How can an antibody hold a patch where arginines and aspartates lie among leucines and exposed backbone? Charged groups need partners, nonpolar ones need cover, and a few loops must supply both. The patch belongs to a DUF2511 domain-containing protein from Pseudomonas, and the binder is an antibody Fv. Every structure here is computed, and every outcome rests on a prediction rather than a measured affinity.

Target sequence: MRFCLMFPAVLALAGCGGEGGVTVSHAEYGEKWPFTVEKVELACQDGPPSALAKTEDGKLYALNGSARSKASQNGWLDGRLISKPNPELPGTTMDYSEISARAMKLCPSYAG

Starting design: VH: QVQLVQSGGGLVQPGGSLRVSCAASGFTFNDYVMDWVRQAPGKGFEWVGRSRSKANNFTTEYAASVRGRFTISRHTSEDLLYLELNTVKTEDTAVYFCARTQTYGFEEHEEPTRMDIWGQGTMVTVSS VL: DIQMTQSPSSVSASVGDRVIITCRASQGINDDLAWYQQKPGRAPRLLIYDAKNLESGVPSRFSGRGSGTEFTLTINSLQPEDFATYYCQQYFSLPLTFGGGTKVEIK

A model of the two together, with the target as the first chain:
Amino acid sequence: MRFCLMFPAVLALAGCGGEGGVTVSHAEYGEKWPFTVEKVELACQDGPPSALAKTEDGKLYALNGSARSKASQNGWLDGRLISKPNPELPGTTMDYSEISARAMKLCPSYAG
Amino acid sequence: QVQLVQSGGGLVQPGGSLRVSCAASGFTFNDYVMDWVRQAPGKGFEWVGRSRSKANNFTTEYAASVRGRFTISRHTSEDLLYLELNTVKTEDTAVYFCARTQTYGFEEHEEPTRMDIWGQGTMVTVSS
Amino acid sequence: DIQMTQSPSSVSASVGDRVIITCRASQGINDDLAWYQQKPGRAPRLLIYDAKNLESGVPSRFSGRGSGTEFTLTINSLQPEDFATYYCQQYFSLPLTFGGGTKVEIK
Repeated sequence: MRFCLMFPAVLALAGCGGEGGVTVSHAEYGEKWPFTVEKVELACQDGPPSALAKTEDGKLYALNGSARSKASQNGWLDGRLISKPNPELPGTTMDYSEISARAMKLCPSYAG
Repeated sequence: QVQLVQSGGGLVQPGGSLRVSCAASGFTFNDYVMDWVRQAPGKGFEWVGRSRSKANNFTTEYAASVRGRFTISRHTSEDLLYLELNTVKTEDTAVYFCARTQTYGFEEHEEPTRMDIWGQGTMVTVSS
Repeated sequence: DIQMTQSPSSVSASVGDRVIITCRASQGINDDLAWYQQKPGRAPRLLIYDAKNLESGVPSRFSGRGSGTEFTLTINSLQPEDFATYYCQQYFSLPLTFGGGTKVEIK
């Protein structure tokens, strides 16, 4: 049985197509894992697609620019706050664009 | 209206010094990150340096090509941004732009993004 | 330092054409990318930020796509006022770096 994942800030109609929320983890990504936590649950707020990561303590972190522009009014934190230092670029964090893209695919309007 | 109006510049000999100024109006100057960017004649852009906002004590960061020679500062009560060019070289010849940089809203964890407002540019020519 | 490689270096196109400009980062930069338009003798104008977000006041014929390392600026119906040079710029890490520019000529 699959459940639709709904977050308080998501305004799109819930489409229950038998898919639940998507959890991604250090175990799945290995050395490419970009976050300081071991796992996150992905989400997306449509209009436009806003990529989110939810940590075990229930906080939501913005993963793309659309999410960051809405973050203050939605109580979201910046995804860089849970990102590992980038050893190739001192003073920056690791790229998580692949995970952001996975989160955006949860929005019905995201085309790819 | 929000604007940046630049002044200063001109001709300077190698090894010399000059100041370029950038006057801000229409916004709360001390709340914004400010950047300097230069464009050599017929060329693309090179970032010169940054002054962070009051929330980060106006700390500065510089491109390696100018570090130790250029100084960025603010007159915070007059809403002026300065770039002091010292020990200049011929490769410093460029149009110098000041720009206002938007940030995402973490007070002490300022995350600078795009340069949404630019000054008109100030030509600096380094020639003997 | 992150190298930004922009292509093509120039393009000649007719009014109404679709123009696509590509920018590639030497390593992943999330969506921390802006597009600027510069006309001769003038300051740059911000068009797109965070790879896909249209700046206020910019015509909707401009759009941006991409994340990670590959980005595009599209002008869907080229207008005479779009004659300019276009630059991408990353703000993922210091130093900030720009693409080499794409000159769009109306023919």

Numbering runs sequentially along each chain, not by an antibody scheme. Binder residues are marked VH or VL, and unmarked residues belong to the target. At the start, VL Asp31, Asp32 and Asp50 form salt bridges with Arg68, and VL Asp32 also pairs with Arg80. Each candidate is made from, and compared with, the best design so far.

Problem: VL Phe92, in CDR-L3, rests against Leu89. What does VL F92Y do?

Solution: The modelled interface improves greatly, and the mutation is kept. The tyrosine retains Leu89, also contacts Thr92 and Asp95, and hydrogen-bonds to Asn86 and the backbone of Thr93 and Asp95. The added hydroxyl probably lets one ring serve both the nonpolar and polar parts of this loop.

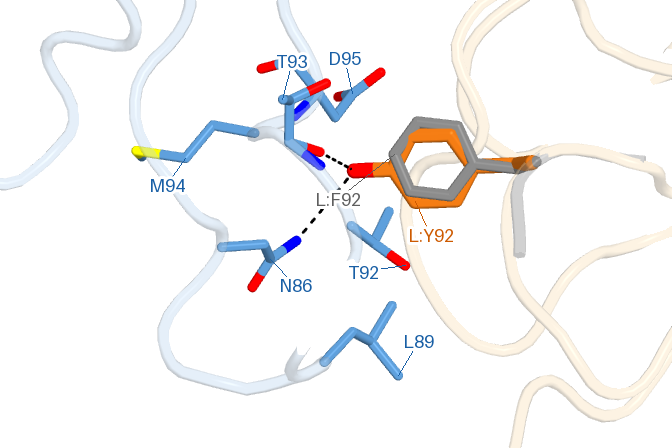
VL F92Y beside Asn86, Leu89 and Thr92 through Asp95, with the old side chain gray, the new one orange and target residues blue. Throughout, dashed lines are the polar contacts of just the one model drawn; the text follows the consensus of the predictions, so the two can differ.

Problem: VL Gly28 grazes Asp95, VL Asn30 hydrogen-bonds to Asp95 and the backbone of Tyr96 and Ser97, VL Asp32 pairs with both arginines, and VL Tyr92 holds its loop. What follows from VL G28R/N30T/D32A/Y92K?

Solution: The combination is predicted to be very damaging and is dropped. No reliable pose emerges, so new contacts cannot be read. Replacing three well-connected residues while adding positive charge near arginines is a plausible cause.

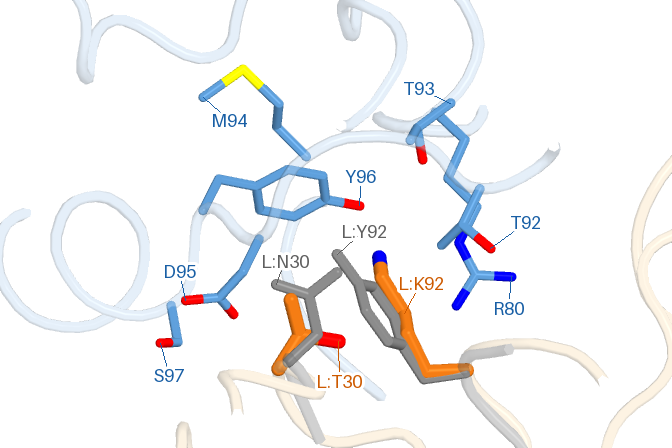
VL Y92K/N30T, laid onto the earlier pose, near Arg80 and Thr92 through Ser97.

Problem: VH Glu111, in CDR-H3, now pairs with Arg80, as does VL Asp32, while VL Leu96 has no steady contact. How does VH E111Y with VL D32E/L96T fare?

Solution: It is expected to hurt and is not kept. VH Tyr111 lies against Asp78 and Arg80, VL Glu32 pairs with Arg80 alone, and VL Thr96 stays out of contact. Lost salt bridges may matter, but no mutation can be singled out.

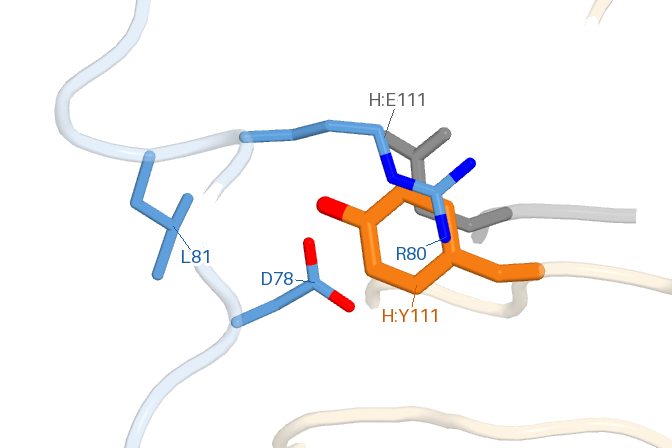
VH E111Y beside Asp78, Arg80 and Leu81.

Problem: VL Lys52, in CDR-L2, only brushes Met104. Does VL K52Y matter?

Solution: It is predicted to be harmless but brings no gain, so the lysine stays. The ring meets Pro48, while VL Ser93 loses a hydrogen bond to Thr92, perhaps an even trade.

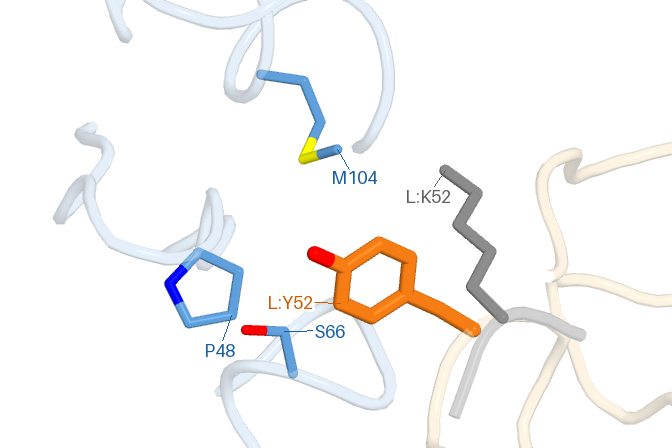
VL K52Y with Pro48, Ser66 and Met104.

Problem: VH Gly105 has no steady contact, VH Glu111 pairs with Arg80, VL Lys52 brushes Met104, and VL Tyr92 hydrogen-bonds to its loop. What about VH G105D/E111Y with VL K52Y/Y92F?

Solution: The set is predicted to be advantageous, and all four mutations carry forward. VH Tyr111 leans on Arg80, and VH Phe106 trades Leu81 for Ala71. VH Asp105 has no steady partner, VL Tyr52 skims Pro48, and VL Phe92 keeps only Leu89. With the hydroxyl's bonds gone, these contacts do not readily explain the gain.

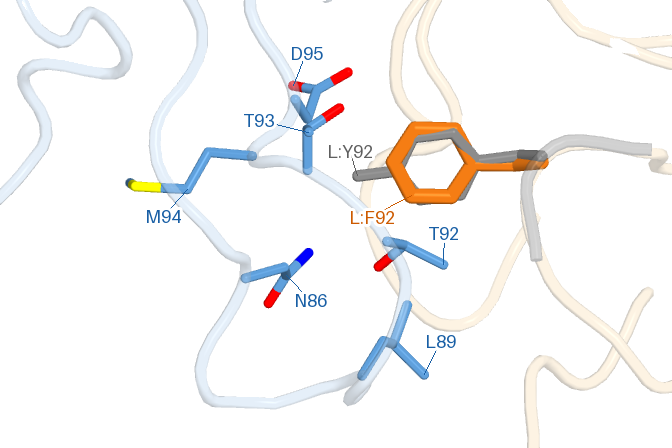
VL Y92F beside Asn86, Leu89 and Thr92 through Asp95.

Problem: VH His109, in CDR-H3, makes glancing contact with Leu81. What does the nonpolar side chain of VH H109I change?

Solution: The modelled interface is about as good as before, and the histidine remains. Isoleucine likewise only grazes Leu81, probably burying little more surface.

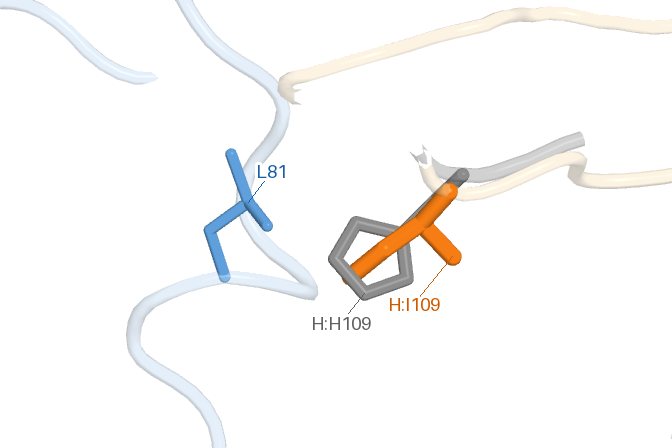
VH H109I beside Leu81.

Problem: VH Thr113 has no steady contact, VL Asp32 now only just reaches the two arginines, and VL Phe92 rests on Leu89. How does VH T113G with VL D32E/F92Y fare?

Solution: It is predicted to stabilize the complex and becomes the best design so far. The longer VL Glu32 forms a salt bridge with Arg80. VL Tyr92 contacts Leu89 and Thr92, hydrogen-bonds to the backbone of Thr93 and Asp95, and bonds through its own backbone to Arg80. VH Gly113 has no steady contact, but VH Asp105 now meets Ser72 and VH His109 bonds to Asp78. The tyrosine probably contributes, given its earlier effect alone, though the credit cannot be divided.

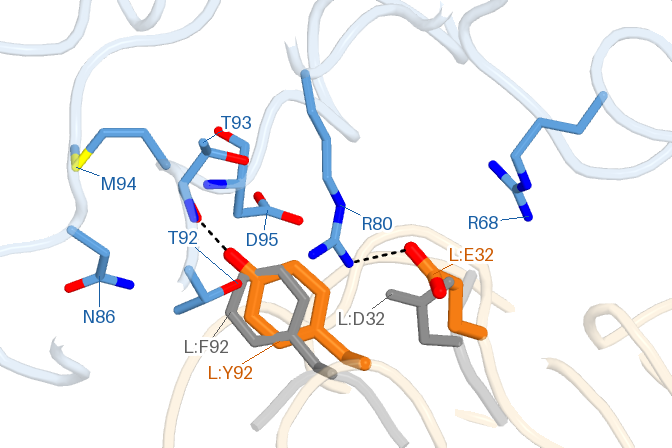
VL F92Y/D32E with Arg68, Arg80, Asn86 and Thr92 through Asp95.

Problem: VL Tyr92 contacts Leu89, Thr92 and the nearby backbone, close to Arg80. What does the negative charge of VL Y92D bring?

Solution: The modelled interface deteriorates sharply, so the tyrosine stays. Aspartate hardly reaches Arg80 or Thr92. It is probably too short to cover Leu89 or replace the hydroxyl's bonds.

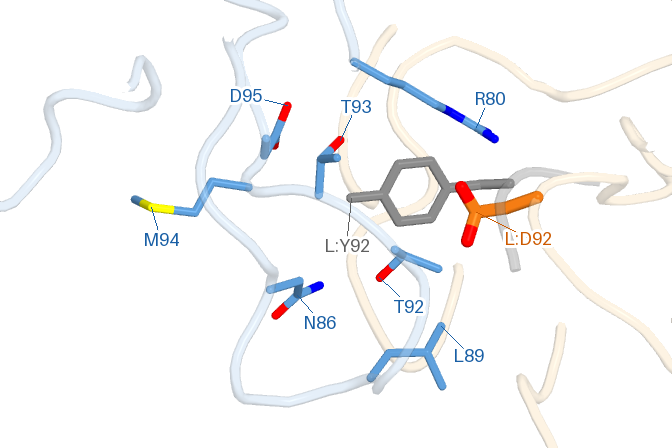
VL Y92D with Arg80, Asn86, Leu89 and Thr92 through Asp95.

Problem: VH Tyr111 lies against Arg68, Asp78 and Arg80 and hydrogen-bonds to the last. VL Asn30 bonds along Asp95 to Ser97, VL Asp50 pairs with Arg68, and VL Ser93 skims Leu89 and Thr92. What of VH Y111M with VL N30R/D50E/S93V?

Solution: This candidate is expected to hurt badly and is set aside. VH Met111 makes no steady contact, VL Glu50 keeps Gly65 but lacks the salt bridge, and VL Val93 meets Thr92. VL Arg30 finds new hydrogen bonds but sits close to Arg80. Repulsion and lost arginine contacts may both contribute.

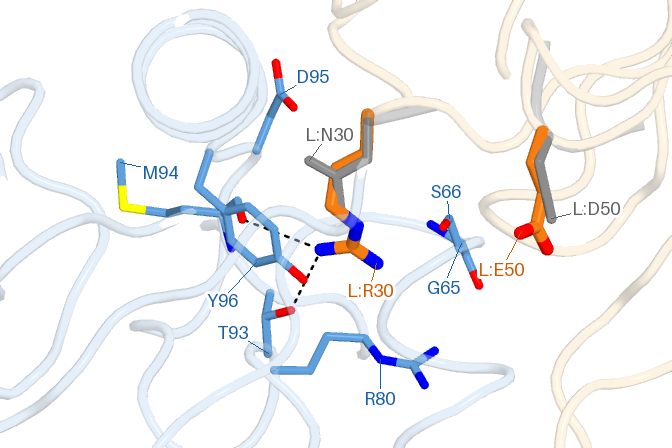
VL N30R/D50E with Gly65, Ser66, Arg80 and Thr93 through Tyr96.

Problem: VL Ile29, in CDR-L1, has only faint contact with Asp95. What happens with VL I29H?

Solution: It is predicted to destabilize the complex severely and is discarded. The histidine's backbone bonds to Asp95, but the pose shifts, and VH Tyr104 and VH Phe106 lose Arg68. Isoleucine may support the loop's shape from within.

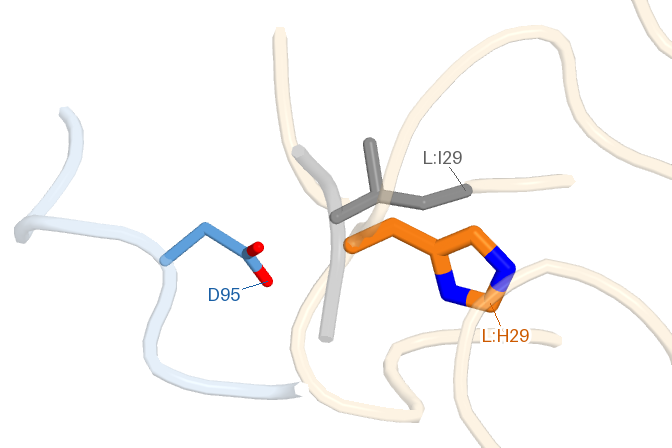
VL I29H beside Asp95.

Problem: VH Val33, in CDR-H1, has no steady target contact. What does the extra carbon of VH V33I do?

Solution: It is predicted to be tolerated, without benefit, and is not adopted. Isoleucine finds no partner either, which probably explains the indifference.

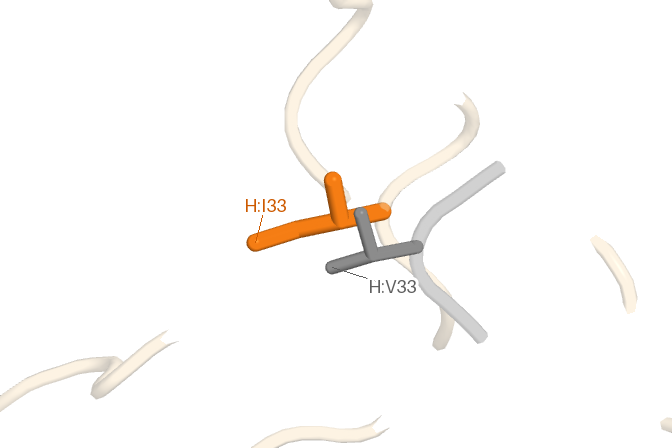
VH V33I, with no target residue close enough to draw.

Problem: VH Tyr104 rests on Arg68, and VH Phe106 touches Arg68, Ala71, Leu77 and Asp78. VL Asn30 and VL Tyr92 bond to target backbone. How does VH Y104R/F106I with VL N30H/Y92Q fare?

Solution: The predicted harm is large, and none is kept. The pose shifts. VH Arg104 pairs with Asp78 but approaches both arginines, and VH Ile106 moves to Asp78, Arg80 and Leu81. VL His30 bonds to Met94 and Asp95, while VL Gln92 bonds to Arg80 but loses Leu89. The new bonds apparently cannot offset three lost rings and crowded positive charge.

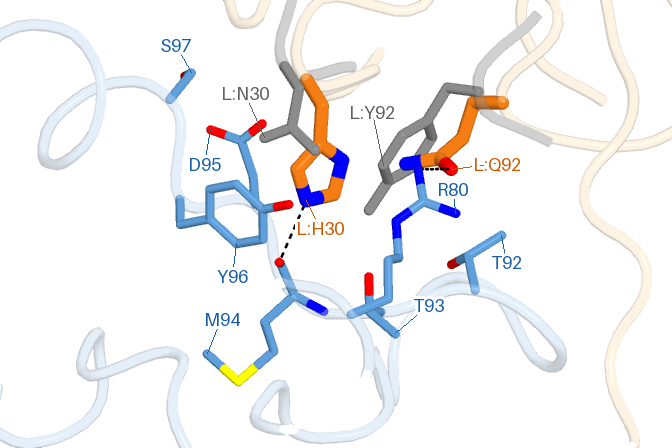
VL Y92Q/N30H with Arg80 and Thr92 through Ser97.

Problem: VH Tyr104 leans on Arg68, VL Asp50 pairs with it, and VL Tyr52 grazes Tyr110. What comes of VH Y104R with VL D50N/Y52D?

Solution: The modelled interface deteriorates greatly, and the candidate is dropped. VH Arg104 has no steady contact, VL Asn50 offers Arg68 a hydrogen bond instead of a salt bridge, and VL Asp52 skims Ser66. Poorer cover and charge pairing at Arg68 are likely causes.

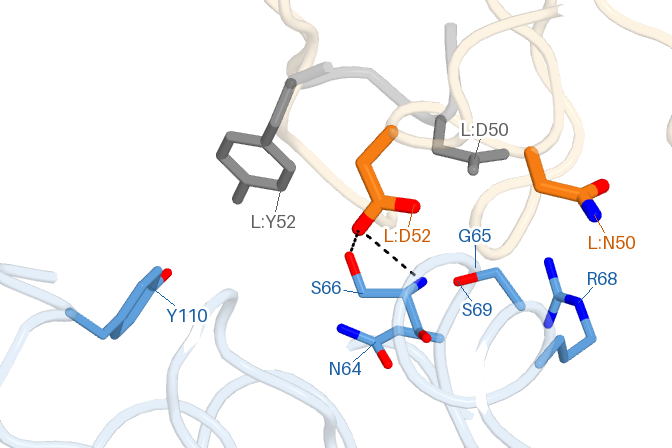
VL D50N/Y52D with Asn64, Gly65, Ser66, Arg68, Ser69 and Tyr110.

Problem: VH Asp31 has no steady contact, VH Tyr104 touches Arg68, and VH His109 hydrogen-bonds to Asp78. What is the effect of VH D31N/Y104I/H109G?

Solution: It is predicted to be very harmful and is not carried forward. VH Ile104 still touches Arg68, but VH Asn31 and VH Gly109 have no partners. Losing the ring or the Asp78 bond may be responsible, although VH His109 was replaceable before that bond formed.

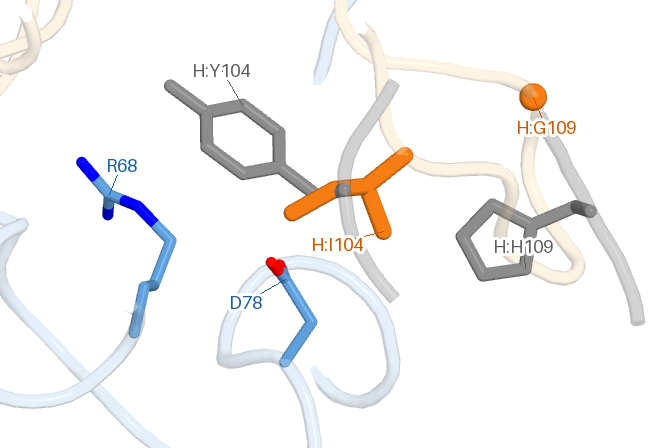
VH Y104I/H109G with Arg68 and Asp78, the old binder laid onto the new pose.

Problem: VH Tyr111 spans Arg68, Asp78 and Arg80. VL Ile29 brushes Asp95, VL Asn53 brushes Ser66, and VL Ser93 skims Leu89 and Thr92. What about VH Y111L with VL I29V/N53T/S93I?

Solution: The set is expected to hurt substantially and is left behind. VH Leu111 touches only Arg80, without a hydrogen bond. VL Val29 has no steady contact, VL Thr53 grazes Pro48, and VL Ile93 meets Thr92. VL Tyr92 also loses Leu89 and its Asp95 bond, so disruption at both tyrosine sites may explain the result.

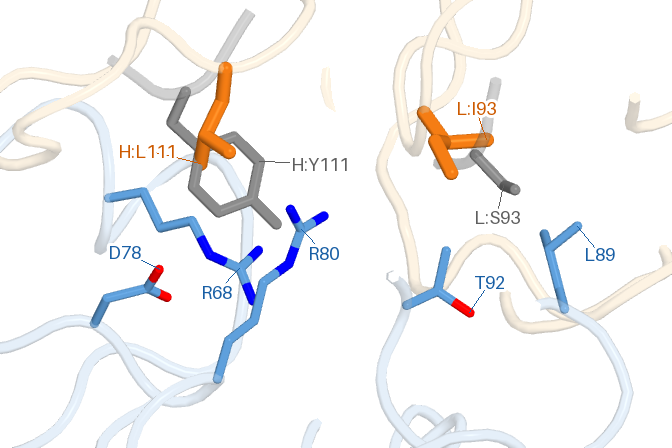
VH Y111L and VL S93I with Arg68, Asp78, Arg80, Leu89 and Thr92.

Problem: VL Glu32 forms a salt bridge with Arg80. How does the large ring of VL E32W compare?

Solution: It is predicted to be strongly damaging, so glutamate stays. Tryptophan touches both arginines but cannot balance their charge, and its bulk may be why VH Tyr104 and VH Phe106 lose Arg68.

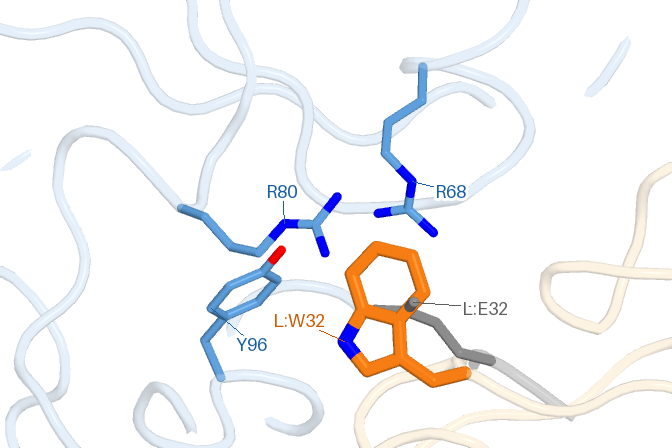
VL E32W with Arg68, Arg80 and Tyr96.

The best design overall is therefore the seventh candidate, carrying VH G105D/E111Y/T113G and VL D32E/K52Y/F92Y. Its interface is confidently modelled and predicted to be far better than the starting one.

Final design: VH: QVQLVQSGGGLVQPGGSLRVSCAASGFTFNDYVMDWVRQAPGKGFEWVGRSRSKANNFTTEYAASVRGRFTISRHTSEDLLYLELNTVKTEDTAVYFCARTQTYDFEEHEYPGRMDIWGQGTMVTVSS VL: DIQMTQSPSSVSASVGDRVIITCRASQGINDELAWYQQKPGRAPRLLIYDAYNLESGVPSRFSGRGSGTEFTLTINSLQPEDFATYYCQQYYSLPLTFGGGTKVEIK

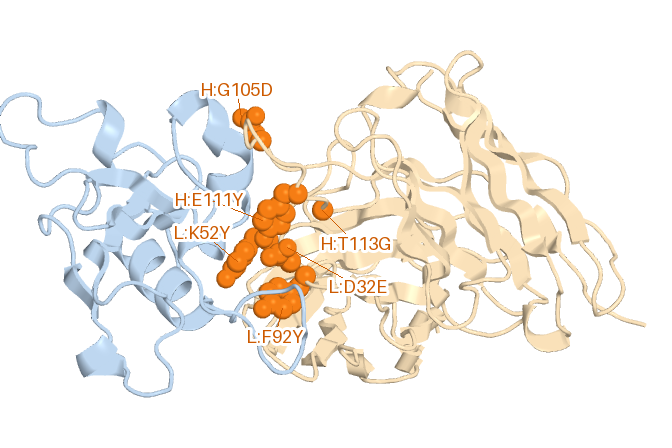
The whole final complex, with the target pale blue, the binder pale orange and side chains that differ from the start as orange spheres.

What does this target want? The predictions favor acidic side chains facing its arginines: VL Asp31 and VL Asp50 at Arg68, and VL Glu32 at Arg80. They favor tyrosine at VL 92, covering Leu89 and bonding to the neighboring backbone, though phenylalanine is workable. VL Asn30 supplies further backbone bonds, with VL Ile29 best left in place beside it. Around Arg68, Asp78 and Arg80, the favored design sets the rings of VH Tyr104, Phe106, His109 and Tyr111, though the case for them comes from combined mutations.

The predictions argue against added positive charge near the arginines, a short acid at VL 92, tryptophan at VL 32 and histidine at VL 29. The single changes tried at VH 33 and VL 52 make little predicted difference.